The target here is a chagasin-domain protein (proteinase inhibitor family I42) from Methylococcaceae, and the sequence shown may be one domain of a longer protein. Chagasin-family proteins are known as inhibitors of cysteine proteases. The binder is a nanobody, a single antibody domain that usually grips its target with three loops, CDR1, CDR2 and CDR3. Residues are numbered straight along each chain as shown, not by an antibody scheme.

Target sequence: MRLSENDSGKTVEINASNELELILPGKSTTGYVWEVSSLDLNILELSETRFIASDKAIGAGGIEIIKLHPIATGKSKVKLIFHKPFEKNELPLKTFEVTVIIKETVMNK

Starting nanobody: EVQLVESGGGLVQAGESLRLSCAASGSKISFFTAGWYRQPPGKQREGVAAIASNGLTFYAESVKGRFAISKANAKNTVYLQMNSLRPEDTAVYYCKVRFLDNDYWGQGTQVTVSS

Modelled complex:
Amino acid sequence: MRLSENDSGKTVEINASNELELILPGKSTTGYVWEVSSLDLNILELSETRFIASDKAIGAGGIEIIKLHPIATGKSKVKLIFHKPFEKNELPLKTFEVTVIIKETVMNK
Amino acid sequence: EVQLVESGGGLVQAGESLRLSCAASGSKISFFTAGWYRQPPGKQREGVAAIASNGLTFYAESVKGRFAISKANAKNTVYLQMNSLRPEDTAVYYCKVRFLDNDYWGQGTQVTVSS
Repeated sequence: MRLSENDSGKTVEINASNELELILPGKSTTGYVWEVSSLDLNILELSETRFIASDKAIGAGGIEIIKLHPIATGKSKVKLIFHKPFEKNELPLKTFEVTVIIKETVMNK
Repeated sequence: EVQLVESGGGLVQAGESLRLSCAASGSKISFFTAGWYRQPPGKQREGVAAIASNGLTFYAESVKGRFAISKANAKNTVYLQMNSLRPEDTAVYYCKVRFLDNDYWGQGTQVTVSS
């Protein structure tokens, strides 16, 4: 399942066999990065993060991809902040939040 | 609990190099932002370098081109390669990791650069 910034605030349901991808807008030259601030590590694990630039020109935009892998059935709130790594005590520029419900994969009905 | 242990500090002459290491336990640092901060004598702590979970690196202007941050996920360790050291780089260097909205700090390692 793939989510974008517009999916923030939603509750989503996936099978334990599915991966969750968060595709969020970012800019490599601004000093801002998406960082996971809340996750239930008994339910979900972070399996990959990467940044894909849209252009190598100065000030180029891109996307940050965050992949989450279910490791148990259950419910996890997932929160991310868009912030600068060196700044202290400042509010993040943006936030993203989703509630993820992981169900067992049902082979037959 | 997250624990950080710095090593690699010491006394060197100007123009020499040092490599600092920060070994983490209690969590995998590959998924979170890690960084190095320093506190020069009589001054406030300042950011030096950071590496985000996605591999992007950030540097203070005073160290760009001389310092390089990296990580070894298999060893759960963050490194700071410090080249062309100057007396003004003399400071206590601290490792920091942000893990699920909490900051964790190492105890610091002294770097002294003599002229």

All the structures and binding outcomes below come from computer prediction; nothing was measured in a laboratory.

In its modelled pose, the starting design uses all three loops. From CDR1, Phe31 lies against the target's Leu46 and Ser47, while Thr33 hydrogen-bonds to the target's Glu35 and touches Pro85. In CDR2, Ala50 meets Phe86, Ala52 meets Val33, Ser53 and Asn54 hydrogen-bond around Thr49, Leu56 sits on Ser28 and Phe51, and Phe58 covers Gly31, Val33 and Pro85. CDR3 brings Arg98, which pairs its positive charge with Glu35, plus Phe99 on Leu41 and Leu100 on Ser37, Ser38 and Leu41. Tyr37, from the framework, also reaches Phe86. So the site mixes greasy patches with a few polar and charged spots.

Each step below makes one swap in the running best and asks how the predicted binding responds. Try guessing before you read the answer.

Q: Phe31, in CDR1, rests on the target's Leu46 and Ser47. Claim: the Phe31Tyr variant and the running best bind the target about equally. True or false?

A: True, about equally, according to the prediction. Tyr31 keeps both contacts, and its side chain adds a hydrogen bond to the backbone of the target's Ser47. Tyrosine is still a flat aromatic ring, which probably explains why little changes; the extra bond brings no clear predicted gain. The swap is not carried forward.

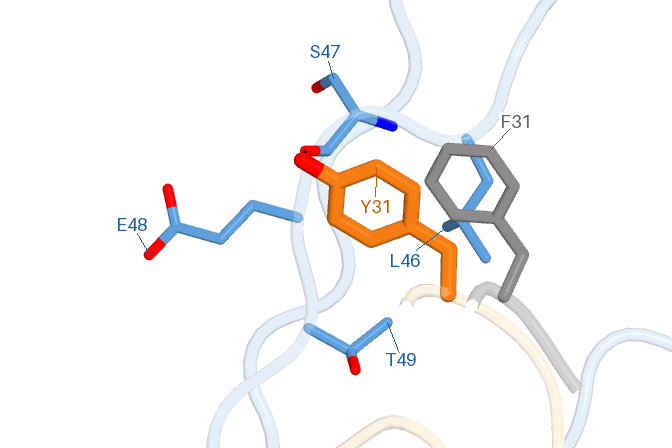
Phe31Tyr beside the target's Leu46, Ser47, Glu48 and Thr49, with the old side chain in gray, the new one in orange and the target's residues in blue. The close-ups each come from a single predicted structure, whose polar contacts are dashed; the text follows the consensus of the predictions, so the two can differ.

Q: Phe58, in CDR2, covers the target's Gly31, Val33 and Pro85. Can I order Phe58Ile without worrying about losing binding?

A: No, binding is predicted to drop, and by a lot. The model can't settle on a reliable placement for this variant, so its contacts can't be read. A likely reason is that isoleucine, though greasy, lacks the broad aromatic ring that covers this patch. The running best keeps Phe58.

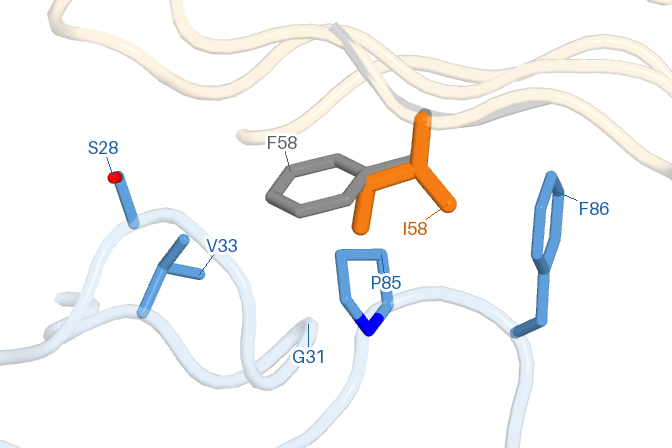
Phe58Ile laid onto the earlier design's pose, near the target's Ser28, Gly31, Val33, Pro85 and Phe86.

Q: Asn54, in CDR2, hydrogen-bonds to the target's Thr49 through its backbone and to Glu64 as well, and it lies against Thr49 and Arg50. Would you please tell me where the Asn54Lys variant stands relative to the running best in terms of binding the target?

A: Behind it, by a plain margin in the prediction. Again there is no trustworthy pose to read new contacts from. Lysine could in principle attract Glu64, but it is longer than asparagine and puts a positive charge near the target's Arg50, which may be what hurts. Asn54 stays.

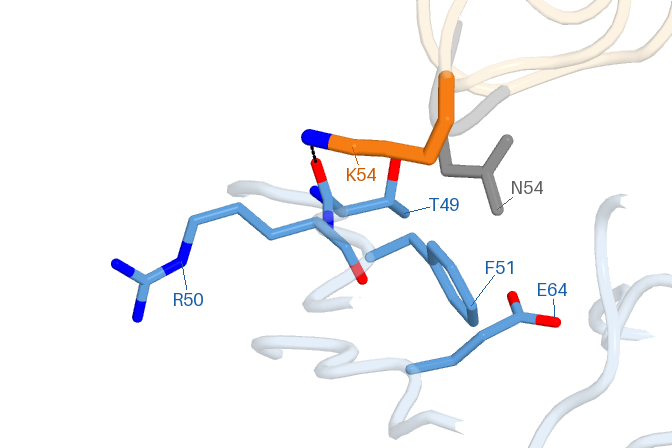
Asn54Lys beside the target's Thr49, Arg50, Phe51 and Glu64.

Q: Ile29 is in CDR1 but makes no steady contact with the target. Give a verdict on Ile29Leu: tighter, looser, or same binding?

A: Same, as far as the model can tell. Leu29 makes no steady contact either. The two side chains are equally greasy and nearly the same size, so a neutral result away from the interface is no surprise. The running best is still the starting design.

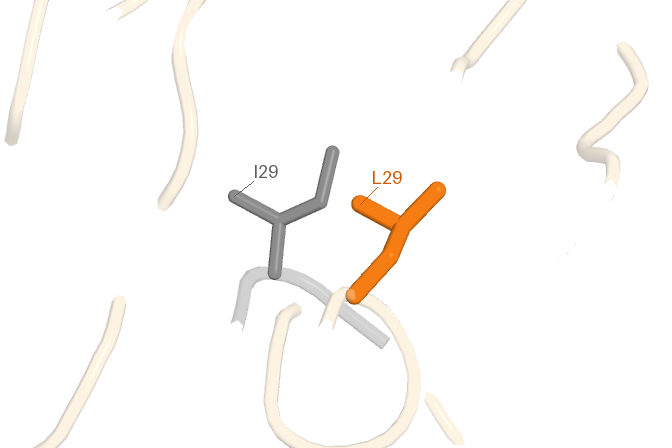
Ile29Leu, with no target residue close enough to be drawn.

Q: Ala50, at the start of CDR2, touches the target's Phe86. Claim: the Ala50Pro variant and the running best bind the target about equally. True or false?

A: False; the variant is predicted to bind better. Pro50 keeps Phe86 and also reaches Pro85. Proline offers more nonpolar surface than alanine, which probably suits this greasy corner of the target. Ala50Pro is carried forward, so every later step starts from a design with Pro50.

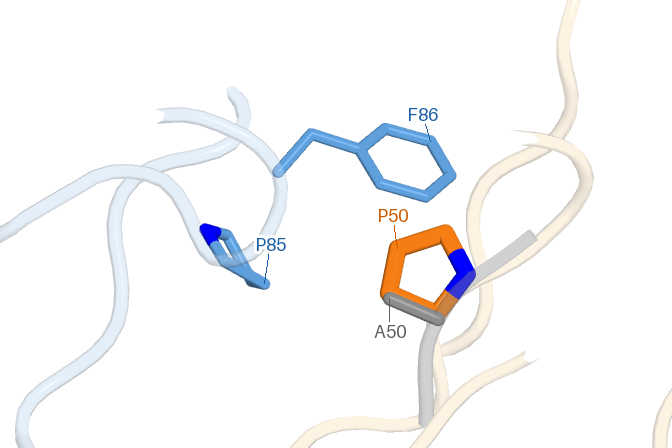
Ala50Pro beside the target's Pro85 and Phe86.

Q: Leu100, in CDR3, now sits against the target's Val36, Ser38 and Leu41. Can I order Leu100Val without worrying about losing binding?

A: No, binding likely drops in the model's view. Val100 touches only Ser38; the contacts with Val36 and Leu41 are gone. Valine is just as nonpolar but shorter, so it probably can't fill the same space. Leu100 stays.

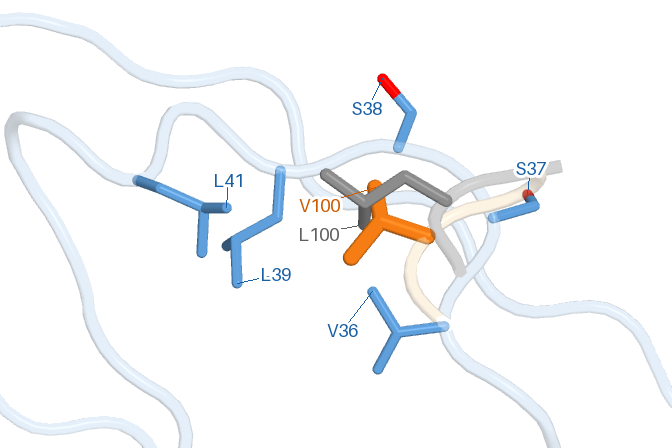
Leu100Val beside the target's Val36, Ser37, Ser38, Leu39 and Leu41.

Q: Phe32, in CDR1, leans on the target's Leu46. Would you please tell me where the Phe32Val variant stands relative to the running best in terms of binding the target?

A: Behind the running best, the prediction says. Val32 has no steady contact with the target, and Pro50 loses its touch on Pro85 as well. Valine is much smaller than phenylalanine, so losing the reach to Leu46 is the likeliest cause. The swap is dropped.

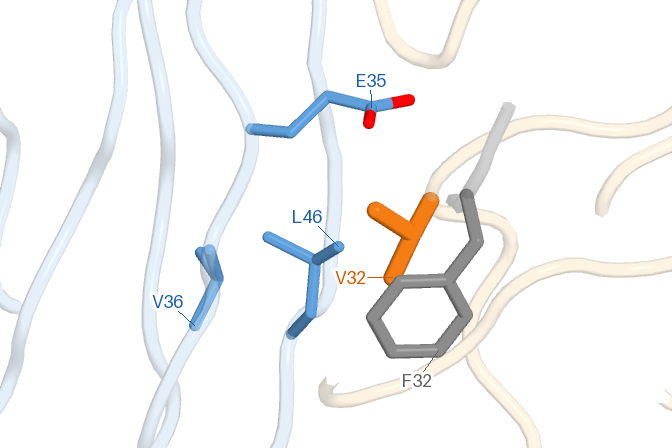
Phe32Val beside the target's Glu35, Val36 and Leu46.

Q: Back to Leu100 and its neighbors on the target, Val36, Ser38 and Leu41. Give a verdict on Leu100Tyr: tighter, looser, or same binding?

A: Looser, by prediction. Yet Tyr100 touches more of the target than leucine does, adding Ser37 and Leu39 to the original three, and the binder's Asp101 gains a backbone hydrogen bond with Ser37. The contacts don't explain this result; perhaps the larger, partly polar side chain carries a cost that a contact list can't show. Leu100 remains in place.

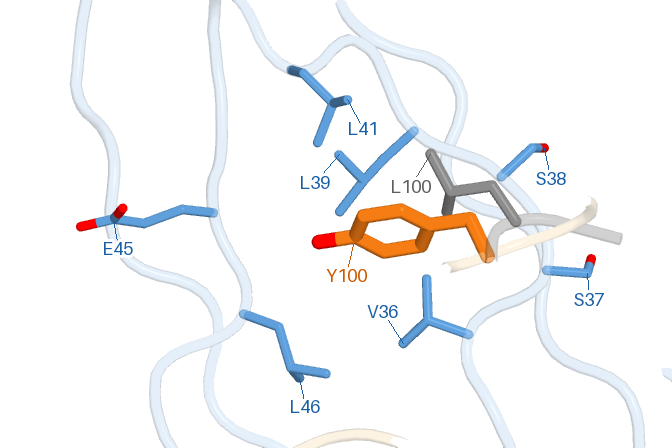
Leu100Tyr beside the target's Val36, Ser37, Ser38, Leu39, Leu41, Glu45 and Leu46.

Q: Asn54 returns, this time touching the target's Thr49, Arg50 and Phe51 and hydrogen-bonding to Glu64. Claim: the Asn54Asp variant and the running best bind the target about equally. True or false?

A: False; the variant is expected to bind worse. No dependable pose comes back, so the new contacts are unknown. Aspartate is almost the same size as asparagine but negatively charged, and it would face the negative Glu64, so repulsion is a reasonable suspect. Asn54 is kept.

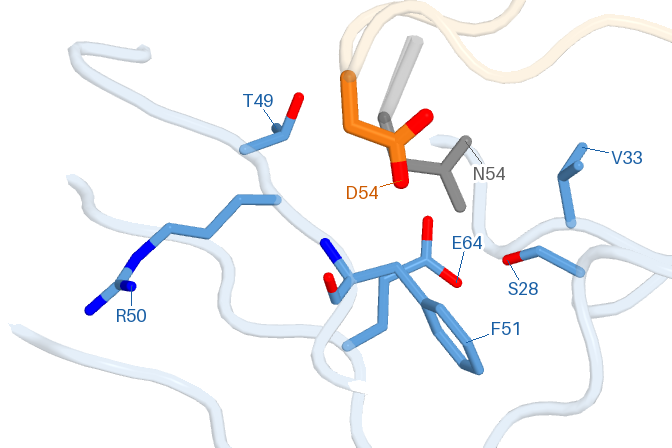
Asn54Asp beside the target's Ser28, Val33, Thr49, Arg50, Phe51 and Glu64.

Q: Leu100 still rests on the target's Val36, Ser38 and Leu41. Can I order Leu100Trp without worrying about losing binding?

A: No, binding is predicted to fall sharply. The model finds no placement it trusts. Tryptophan is far bulkier than leucine, and this spot may simply lack the room. The running best goes on with Leu100.

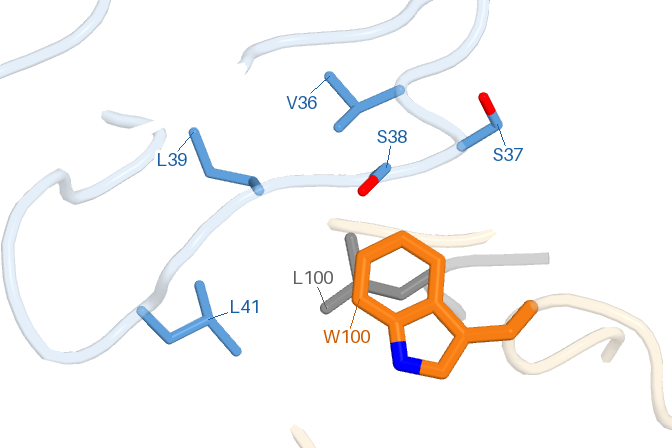
Leu100Trp beside the target's Val36, Ser37, Ser38, Leu39 and Leu41.

Q: Ser53, in CDR2, gives the target's Thr49 a backbone hydrogen bond and touches it too. Would you please tell me where the Ser53Asp variant stands relative to the running best in terms of binding the target?

A: Far behind, in the model's estimate. The pose is too uncertain to show what Asp53 touches. Aspartate is larger than serine and carries a charge, and either feature could be unwelcome so close to the target. Ser53 stays for now.

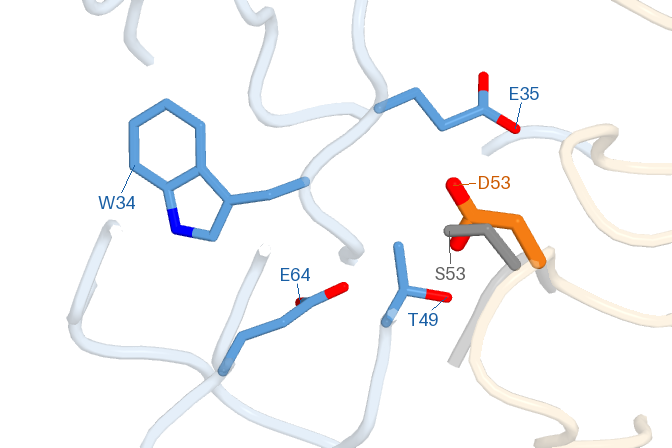
Ser53Asp beside the target's Trp34, Glu35, Thr49 and Glu64.

Q: Phe58 now covers the target's Gly31 and Val33. Give a verdict on Phe58Leu: tighter, looser, or same binding?

A: Looser, the model predicts. Leu58 holds no steady contact with the target, and nearby Pro50 loses Pro85 while Leu56 loses Phe51. As with isoleucine, the replacement is greasy but has no aromatic ring, which is probably what this patch misses. Phe58 stays.

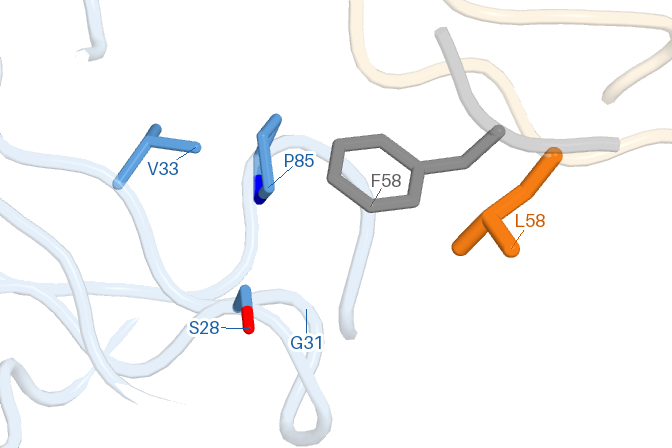
Phe58Leu beside the target's Ser28, Gly31, Val33 and Pro85.

Q: Ser53 is up again, with its backbone hydrogen bond to the target's Thr49 and its side chain close by. Claim: the Ser53Gly variant and the running best bind the target about equally. True or false?

A: False; the variant is predicted to bind better. Gly53 keeps the backbone hydrogen bond, which needs no side chain. Elsewhere, Phe31 now touches Thr49, Thr33 gains a backbone hydrogen bond to Glu35, and Asp101 gains one with Ser37, while Asn54 lets go of Phe51. Glycine's small size probably lets the loop sit comfortably against Thr49. The running best now carries Ala50Pro and Ser53Gly.

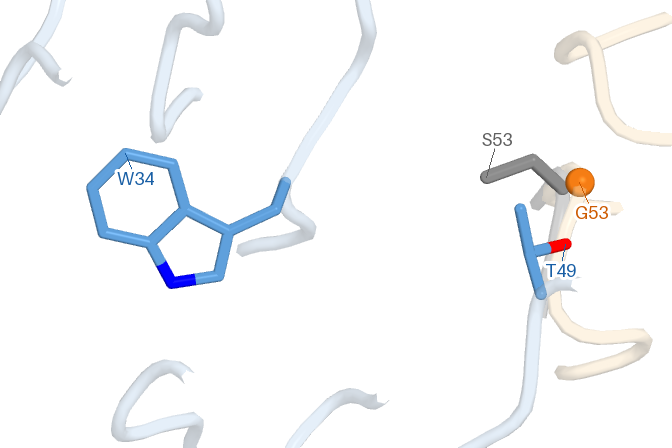
Ser53Gly beside the target's Trp34 and Thr49.

Q: In this new running best, Phe31 spreads over the target's Leu46, Ser47, Glu48 and Thr49. Can I order Phe31Ser without worrying about losing binding?

A: No, a large drop is predicted. Ser31 touches only Leu46. Arg98 also loses its contact with His83, and the backbone hydrogen bond between Asp101 and Ser37 disappears; Asn54 regaining Phe51 doesn't make up for it. Serine is small and polar, so it likely can't replace the broad ring. Phe31 stays.

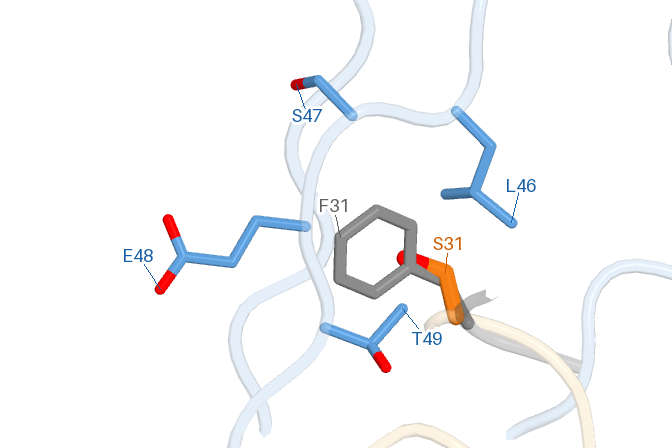
Phe31Ser beside the target's Leu46, Ser47, Glu48 and Thr49.

Q: Thr33, in CDR1, hydrogen-bonds to the target's Glu35 through both backbone and side chain, and touches Pro85. Would you please tell me where the Thr33Leu variant stands relative to the running best in terms of binding the target?

A: Ahead of it, by prediction. Leu33 gives up the hydrogen bonds but lies against both Glu35 and Pro85. In CDR3, Phe99 now reaches Leu46, and Leu100 reaches Val36 and Leu39. There are losses too: Phe32 leaves Leu46, Ala52 leaves Val33 and Arg98 leaves His83. The likeliest gain is leucine's larger nonpolar surface next to Pro85. Thr33Leu joins Ala50Pro and Ser53Gly in the running best.

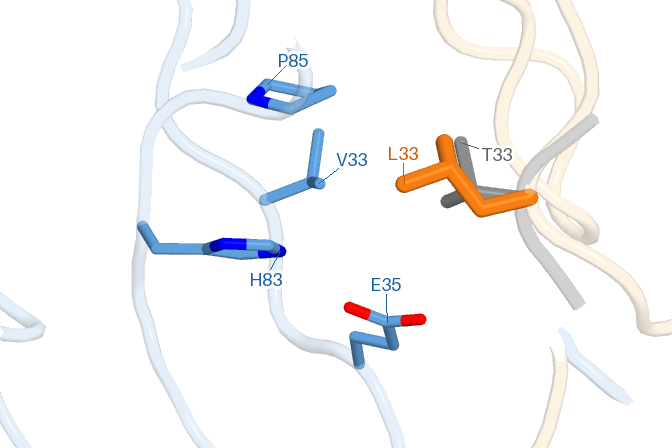
Thr33Leu beside the target's Val33, Glu35, His83 and Pro85.

Q: Phe99, in CDR3, sits on the target's Leu41 and Leu46. Give a verdict on Phe99Tyr: tighter, looser, or same binding?

A: Looser, in the computed ranking. Tyr99 keeps Leu41 but loses Leu46. Around it, Arg98 loses its salt bridge with Glu35 and Leu100 loses Val36 and Leu39, while Phe32, Ala52 and Phe58 pick up small contacts with Leu46, Val33 and Pro85. Tyrosine's added hydroxyl is polar, probably a poor match for two leucines. Phe99 stays.

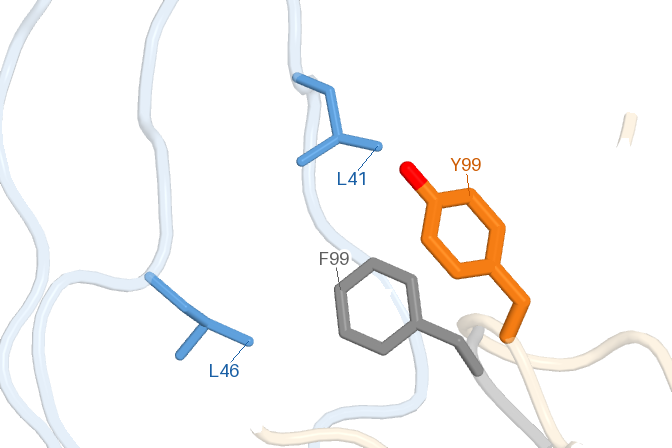
Phe99Tyr beside the target's Leu41 and Leu46.

Q: Leu100 now touches the target's Val36, Ser38, Leu39 and Leu41. Claim: the Leu100Met variant and the running best bind the target about equally. True or false?

A: False; the variant is predicted to bind far worse. Met100 loses only Val36, and Phe58 even gains Pro85, so the contacts alone don't account for so large a drop. Methionine is nonpolar like leucine but longer and more flexible, which may make it harder to hold in place. Leu100 is kept.

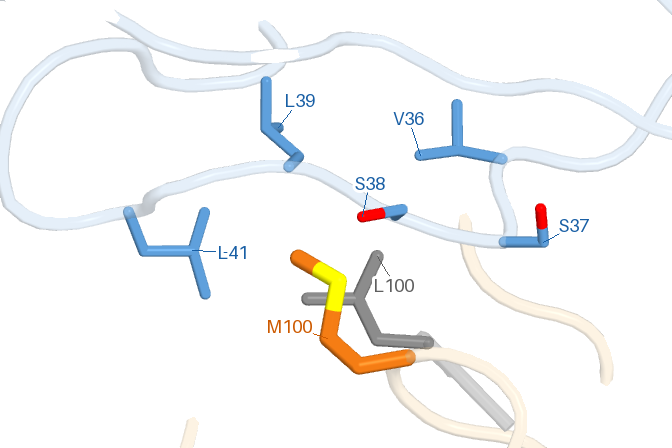
Leu100Met beside the target's Val36, Ser37, Ser38, Leu39 and Leu41.

That was the last step. The overall best is the starting design plus Thr33Leu, Ala50Pro and Ser53Gly. It is predicted to bind far better than the start, though its modelled interface earns only moderate confidence.

Final nanobody: EVQLVESGGGLVQAGESLRLSCAASGSKISFFLAGWYRQPPGKQREGVAPIAGNGLTFYAESVKGRFAISKANAKNTVYLQMNSLRPEDTAVYYCKVRFLDNDYWGQGTQVTVSS

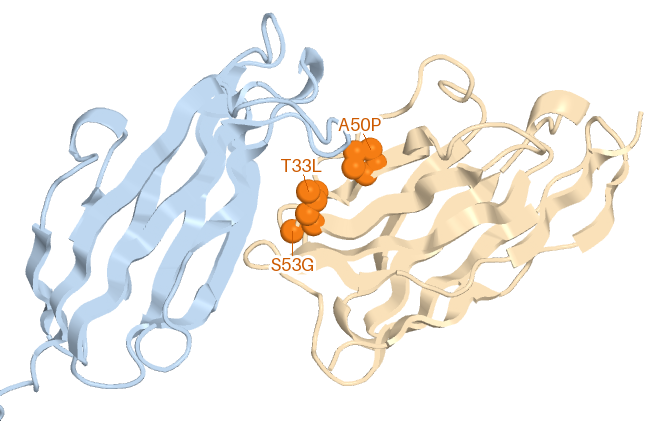
The whole final complex, with the target in pale blue, the binder in pale orange and the side chains that differ from the start as orange spheres.

So what does this target want from a binder? The predictions favor aromatic rings at several positions. Position 31 accepts phenylalanine or tyrosine over the target's Leu46 and Ser47, but not serine. Position 58 wants phenylalanine; isoleucine and leucine both fall short. Phenylalanine is also favored at 99, where tyrosine does worse, and at 32, where valine does.

Position 100 is the fussiest. Leucine beats valine, tyrosine, tryptophan and methionine, so being greasy isn't enough, and neither is making more contacts.

Near the target's Pro85 and Phe86, the predictions favor compact nonpolar side chains: proline at 50 and leucine at 33. Each rests on a single swap, so treat them as leads.

Around Thr49, keep position 53 small and uncharged, with glycine ahead of serine and aspartate far behind. Keep the neutral, polar asparagine at 54, since either charge is predicted to hurt. Arg98 pairs with the target's Glu35 in the final model and looks worth keeping, although no swap tested it directly. Position 29, away from the contacts, seems indifferent to trading isoleucine for leucine.

In short, the predictions warn against shrinking the aromatic residues, adding charge at 53 or 54, and replacing Leu100.